User: I have a flavodoxin target and a nanobody designed against it.

Target: MIKKVFGALSVIVVLSGCQMNNQNEESTIESSATTSESDNFGRGAISDGKDTNANEVPTKKLSNSAKSIVIYFSRSGHTEELAKEISETTNSDILELQVKDPYPSNYEETVDRATYERENELYPELSTDIPDLTQYQTVILGHPIWAMTLANPMVTFIQKYEEELEGKVITSFSTNAGYGSGNTFERLSELLPQSKIEEVYTVEDRNAEKDKDNLKKWLSDL

Starting binder: QVQLVESGGGLVQPGGSLRLSCAASGFTLRYYVANWYRQVPGQGLEWVTSIFLEGGTKYADSVKGRFTVSRDNPKSTVSLQMNSLKPEDTGVYYCMAQPEDDPGRGHWGQGTQVTVSS

Structure prediction before any mutation:
């Protein structure tokens, strides 16, 4: 007897009903994984596995008066969701970085390219028009954690705008799959030796909703 | 086709041991965080352990010191060694693989039953 009854709700809902090992009925049909997926998991910006540069108009809200700006890269939408919350909470301007040659939609191909870029220090070119940064005293950098460090597009931004970032307060936020922020603080300090690097924030994706108190604390200390 | 298949479950007495295996096919396991979850009777789905791309591990407090997760990327397998088993470890154990930056796209196995009983 096959339990495919409840539609496209994915594995977790099906798994929560699990006493099916002792059904002696002939299982007939479907083993499993023949279907395309639904990406309705309740995560703000929904990703189909493609770089956000390829699918949407980049986020950009700039003013003449804000003293801080959120500058971020997001592949799957998790970092973008957090970036928008931080911008609203701190009344910061916000700018999404776009990679000129977008990463592949296939995750494994993206990992291969990102590994090559990092190992060869051939970081990707950005297509984003960066505003004059002199207005800002604080720059809040957002990115997913890639290979225990900054995501590659963020490295490009920092290297290209190092001089414009001098003297500013720099901090970052990131999303991760459970292993933390990696060497992000150390890497920022290396890339920006003339900037004040504040404590970084990171959150595990499975804990993002529960982590709101830590986010508020980090934001209050900026 | 993307698939994860767990095996190695069974009936064991308290204090005994089991080794679960999870075979991955249709994707390159080494690019993924691998996890074990369990459905314990009368409780919801519970995270048990994770093993990361570089080999680091993390465990739920309830299993630390008794359970050991490992991976063999060339063989596309994840293993869970479970020692000093207790009746409260009874449940259906699921393997799950997820990208490091898109956890909403995890791949799940169908589970294997572990029963710890006299």

How does the binder sit?

Reply: Its CDR3 lies against the target's Arg75, Ser76, His78, Tyr107 and Trp146. CDR1 meets the target helix carrying Tyr107, Glu108 and Asp112, while CDR2 reaches target Gly178 and Tyr179. Numbering runs sequentially along each chain, without an antibody scheme. None of these binders has been made or tested, so structures and outcomes alike are predictions.

User: Binder Pro99 rests on target Tyr107. Rate alanine in place of Pro99: helps, hurts, or neutral?

Reply: It hurts, in the prediction. Alanine still touches that tyrosine, but the binder shifts. Proline's ring may help hold the loop in shape.

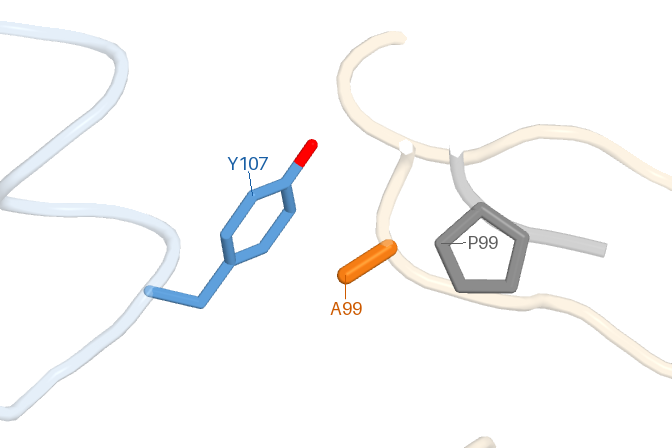
Alanine in place of Pro99 beside target Tyr107, with the old side chain gray, the new one orange and target residues blue. Each close-up shows one of several predicted models, with close polar atoms joined by dashes; the discussion ignores those that don't recur across predictions.

User: Binder Glu100 touches target Trp146 and hydrogen-bonds to Tyr179 and, through its backbone, Tyr107. With aspartate in place of Glu100, does the binder attach better?

Reply: No, it is predicted to attach far less well, and no reliable pose emerges. The charge is unchanged, so the shorter reach may be responsible.

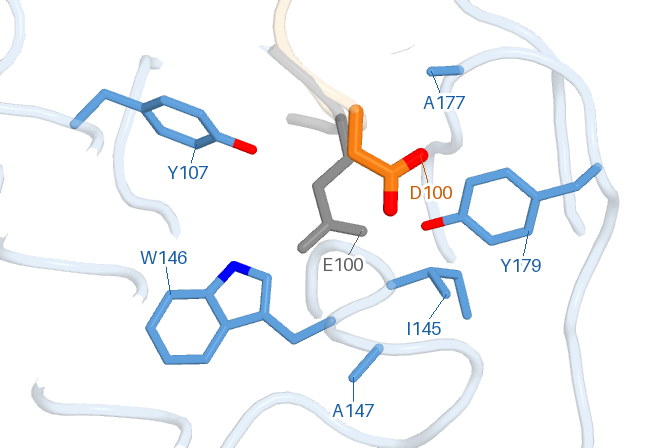
Aspartate in place of Glu100, overlaid on the earlier pose near target Tyr107, Trp146 and Tyr179.

User: Binder Pro103 sits against target His78 and Asp205. Does alanine in its place leave binding intact?

Reply: No, predicted binding is severely impaired. The variant has no dependable placement, perhaps because alanine gives up proline's rigidity and offers nothing in return.

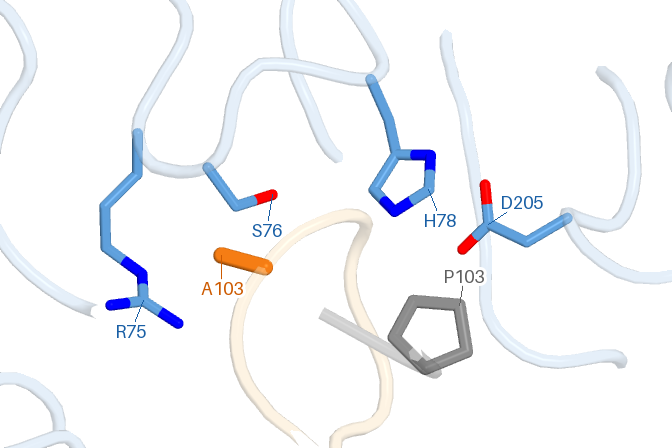
Alanine in place of Pro103, overlaid on the earlier pose near target His78 and Asp205.

User: Binder Arg105 lies near target Arg43. Would asparagine in place of Arg105 be expected to raise or lower binding?

Reply: Raise it, most likely. The binder shifts, asparagine hydrogen-bonds to target Lys50, and binder Asp102 gains a hydrogen bond to target His78. Trading repulsion between positive charges for a polar contact plausibly helps. This variant becomes the working design.

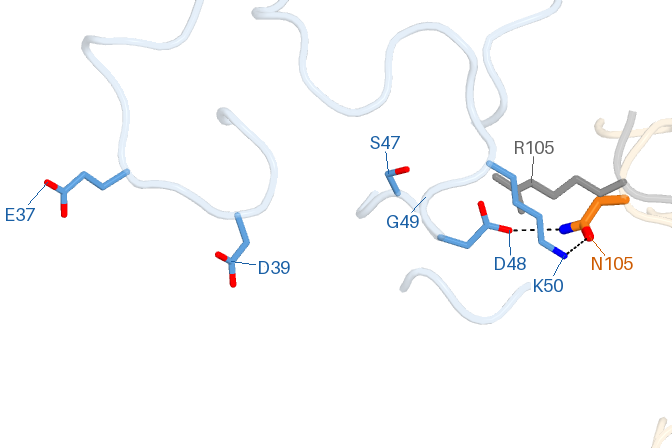
Asparagine in place of Arg105, near target Asp48 and Lys50.

User: What's the effect of leucine in place of that Asn105, the partner of target Lys50?

Reply: Negative, as modelled. In a shifted pose, leucine only grazes target Ile46 and Ser47. Binder Asp102 gains a hydrogen bond to target Ser76, but that apparently cannot offset losing asparagine's. Asn105 stays.

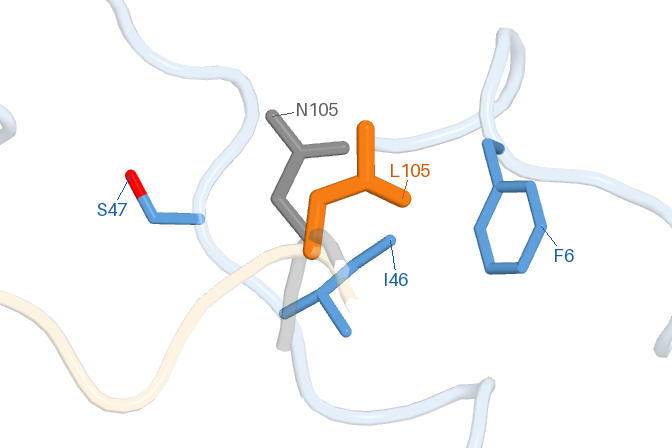
Leucine in place of Asn105 near target Ile46 and Ser47, with the old binder overlaid on the new pose.

User: Is serine in place of Pro103, which contacts target His78 and Asp205, likely to gain or lose affinity?

Reply: It is predicted to lose affinity. The binder adopts a different pose, with serine hydrogen-bonding to target Arg75 and touching Tyr107. In this design, the loop may depend on proline to stay seated.

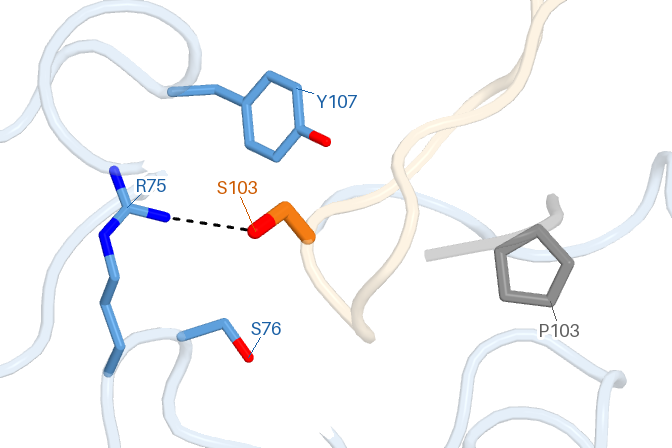
Serine in place of Pro103 near target Arg75 and Tyr107, with the old binder overlaid on the new pose.

User: Binder Asp101 forms a salt bridge with target Arg75, touches Pro144, and hydrogen-bonds to Trp146 and, through its backbone, Ser76. How would you rate isoletheucine's usual form, isoleucine, in place of Asp101?

Reply: It hurts predicted binding badly, leaving no trustworthy pose. A hydrocarbon side chain can neither pair with arginine nor accept a hydrogen bond, which probably explains the loss.

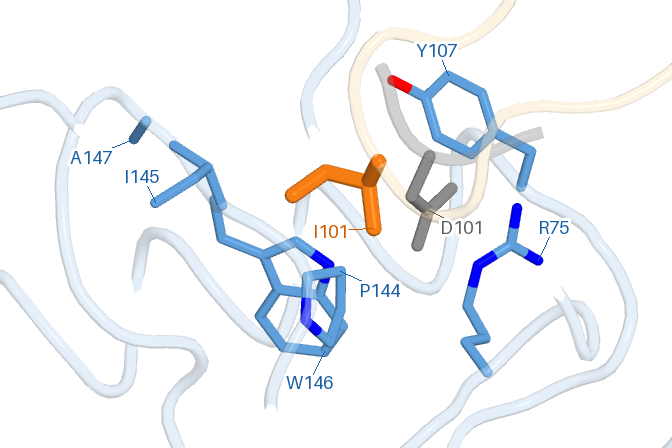
Isoleucine in place of Asp101, overlaid on the earlier pose near target Arg75, Pro144 and Trp146.

User: With Asn105 present, binder Pro99 still rests on target Tyr107. Does alanine in its place now make the binder attach better?

Reply: No, it is again expected to attach less well. The tyrosine contact survives while the pose moves, consistent with proline shaping the loop.

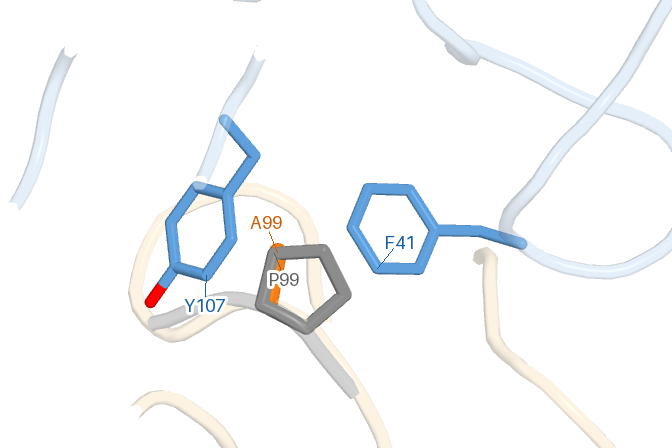
Alanine in place of Pro99 near target Phe41 and Tyr107, with the old binder overlaid on the new pose.

User: Binder Asp102 touches target Ser76 and hydrogen-bonds to His78, but lies near the like-charged Asp48. Does leucine in place of Asp102 leave binding intact?

Reply: No, it greatly impairs computed binding, and no convincing pose is found. The polar contact seems to matter more than any relief from repulsion.

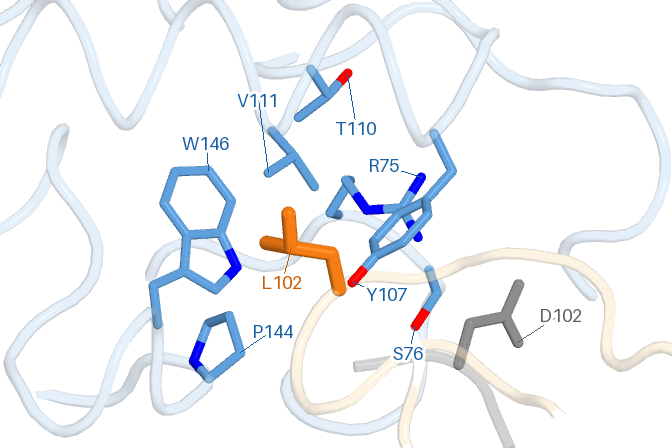
Leucine in place of Asp102, overlaid on the earlier pose near target Arg75 and Ser76.

User: Binder Glu100 now hydrogen-bonds to the backbone of target Ala147, and through its own backbone to Tyr107. Would aspartate in its place raise or lower binding here?

Reply: Lower it, the prediction says. Aspartate keeps both bonds, touches target Trp146 and adds hydrogen bonds to Tyr179, in a shifted pose. These contacts don't explain the loss.

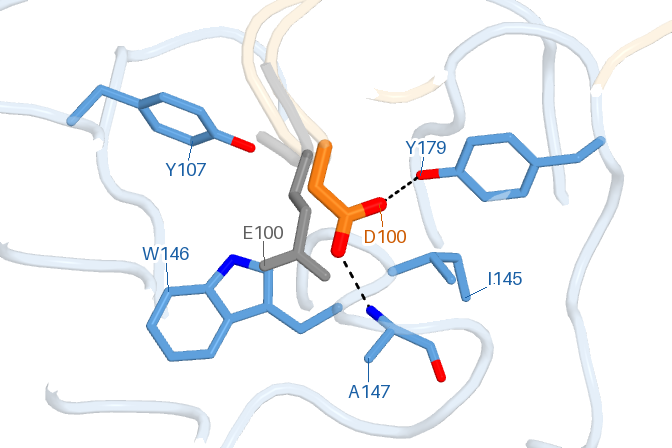
Aspartate in place of Glu100 near target Trp146, Ala147 and Tyr179, with the old binder overlaid on the new pose.

User: Binder Gln98 only brushes target Ala177. What's the effect of leucine in place of Gln98?

Reply: Strongly negative in the prediction, with no reliable placement. So faint a contact cannot account for that, though glutamine might support the loop from within.

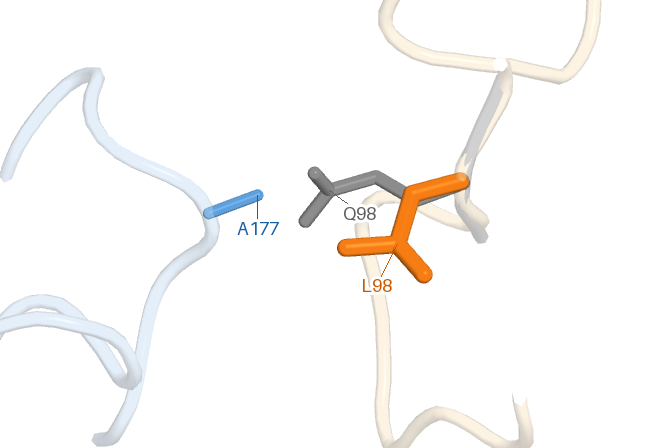
Leucine in place of Gln98, overlaid on the earlier pose near target Ala177.

User: Binder Asn35 has no consistent target contact, and Gly104 just skims target Val14 and His78. Assess lysine in place of Asn35 together with arginine in place of Gly104.

Reply: This variant is expected to gain affinity. Lysine forms a salt bridge with target Glu204 and hydrogen-bonds to the Ala177 backbone, while arginine lies against target His78 and hydrogen-bonds to it. As the pose shifts, binder Pro103 gains contact with target Arg206 and binder Trp47 loses it. Binder Lys58 and Asp102 also lose their bonds to target Glu204 and His78, respectively.

The new polar contacts probably outweigh those losses, though neither substitution can be credited alone. Both enter the working design.

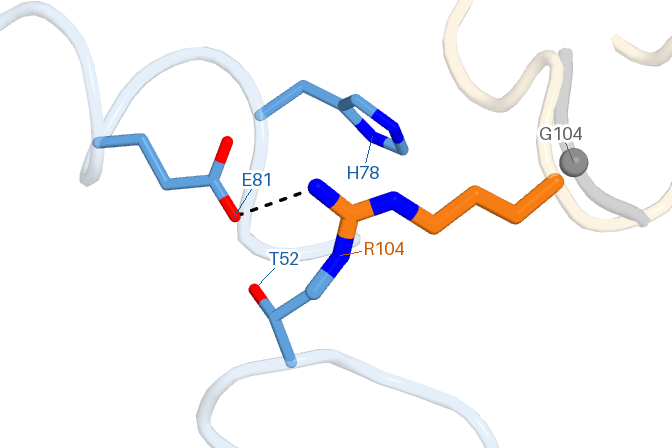
Arginine in place of Gly104, near target Thr52, His78 and Glu81.

User: Binder Glu100 contacts target Tyr107, Trp146 and Ala147, while binder Pro103 meets target His78, Asp205 and Arg206. Rate leucine in place of both.

Reply: The pair hurts greatly, as computed, and yields no dependable pose. Losing a polar contact and a loop constraint together could explain it, but their shares can't be separated.

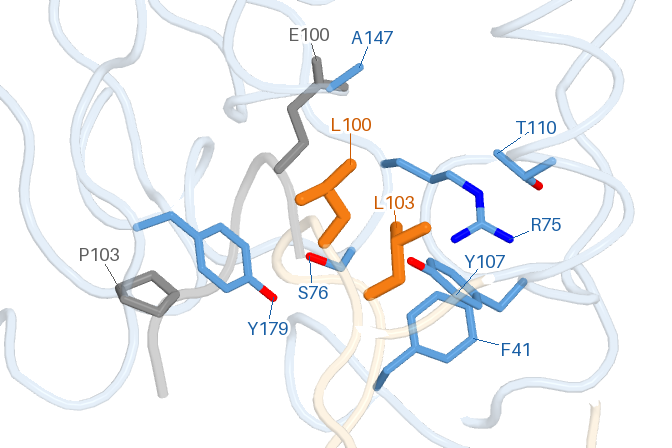
Leucines in place of Glu100 and Pro103, near target Arg75, Tyr107 and Ala147.

User: With only phenylalanine in place of that same Glu100, does the binder attach better?

Reply: No, modelled attachment is far weaker. The ring lies against target Tyr107, Val111 and Trp146, but the Ala147 hydrogen bond disappears. The pose shifts, and binder Asn105 loses a hydrogen bond it has with target Asp48 in the working design. Hydrophobic bulk seems a poor replacement for glutamate's polar reach.

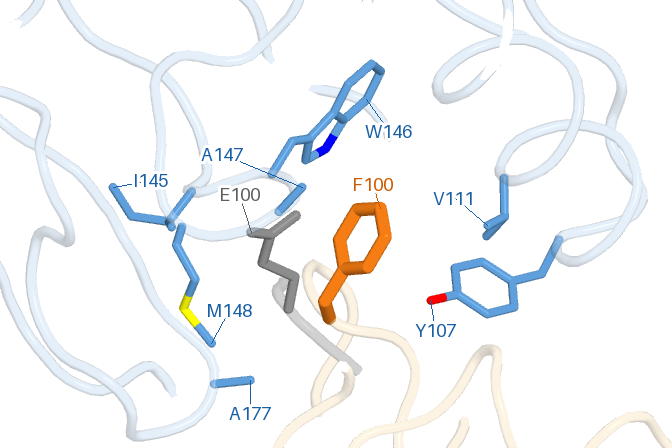
Phenylalanine in place of Glu100, near target Tyr107, Val111 and Trp146.

User: In CDR2, binder Phe52 covers target Gly178 and Tyr179. Does histidine in place of Phe52 leave binding intact?

Reply: No, it impairs predicted binding. Histidine touches target Met148 and Tyr179, and the binder's backbone gains hydrogen bonds to that tyrosine. However, binder Lys35 loses its bond to target Ala177, and binder Asp101 leaves target Pro144. The smaller, more polar ring may shift the binder at the expense of contacts elsewhere.

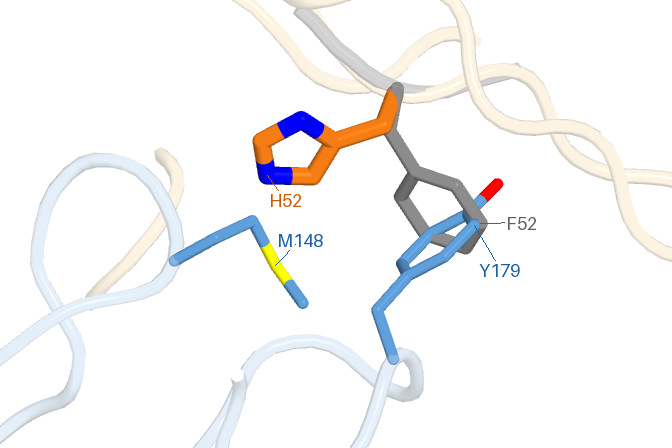
Histidine in place of Phe52 near target Met148 and Tyr179, with the old binder overlaid on the new pose.

User: With Lys35 and Arg104 present, binder Pro103 sits against target His78, Asp205 and Arg206. Would serine in its place be expected to raise or lower binding?

Reply: Raise it, most likely. Serine hydrogen-bonds to target Asp205 through both backbone and side chain, and touches Arg206. Binder Asp102 regains its bond to target His78 and is no longer near Asp48, though binder Asn105 loses its bond to that aspartate.

The same substitution fares worse without Lys35 and Arg104, so that pair may position the loop where serine's hydroxyl is useful. Ser103 joins the working design.

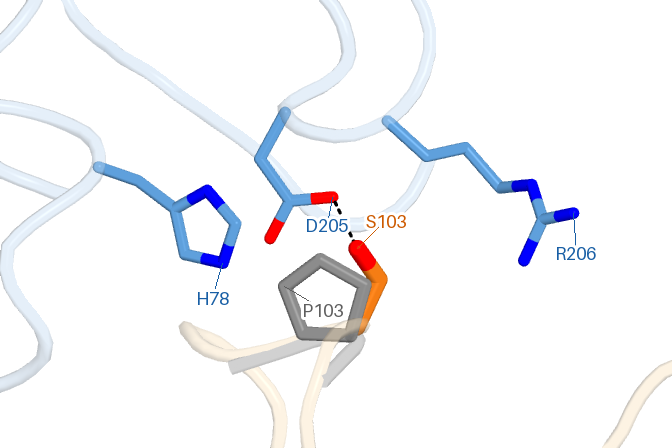
Serine in place of Pro103, near target His78, Asp205 and Arg206.

User: Binder Asp102 now touches target Ser76 and His78, hydrogen-bonding to the latter. Is serine in place of Asp102 likely to gain or lose affinity?

Reply: It is predicted to lose a great deal. The binder takes a different pose, with serine against target Ala177. Since leucine also fares badly here, the site probably needs the carboxylate rather than polarity alone.

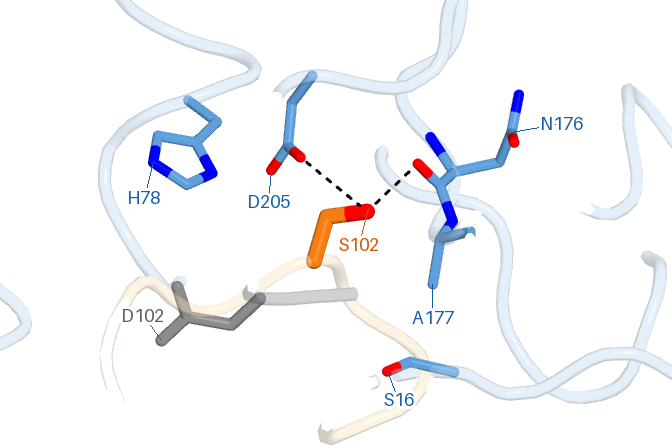
Serine in place of Asp102 near target His78 and Ala177, with the old binder overlaid on the new pose.

User: Which design comes out best overall?

Reply: The one carrying Lys35, Ser103, Arg104 and Asn105. Its predicted binding is far better than the start's, and its interface is modelled with confidence.

Final binder: QVQLVESGGGLVQPGGSLRLSCAASGFTLRYYVAKWYRQVPGQGLEWVTSIFLEGGTKYADSVKGRFTVSRDNPKSTVSLQMNSLKPEDTGVYYCMAQPEDDSRNGHWGQGTQVTVSS

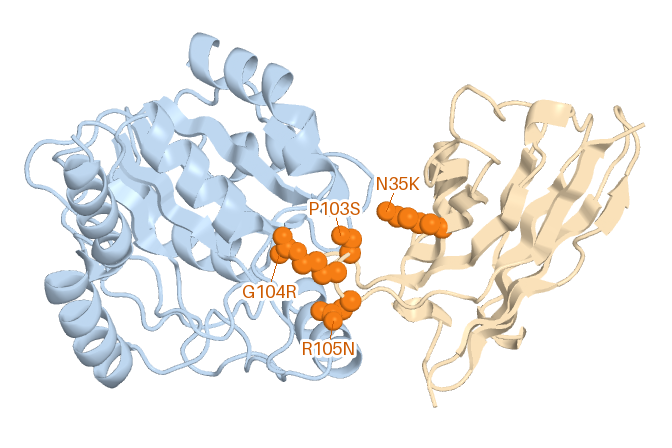
The final complex, with the target pale blue, the binder pale orange and side chains that differ from the start as orange spheres.

User: So what does this target want from a binder?

Reply: The predictions favor an acidic core in CDR3: Glu100 reaching the target's Ala147 backbone, Asp101 pairing with target Arg75, and Asp102 bonding to target His78. Aromatic residues flank it, with binder Phe52 on target Gly178 and Tyr179, and binder Tyr31 and Tyr32, neither of them varied, on the helix around target Glu108.

They also favor adding binder Lys35 and Arg104 together, which end up paired with target Glu204 and Glu81. With those present, serine at binder position 103 suits target Asp205. At binder position 105, asparagine does better than arginine or leucine, although it has no steady target contact in the final complex.

The substitutions to avoid, on these predictions, are shortening the acidic residues or making them hydrophobic, putting histidine in place of Phe52, and replacing Gln98 with leucine or Pro99 with alanine, two binder positions that matter more than their modest contacts suggest.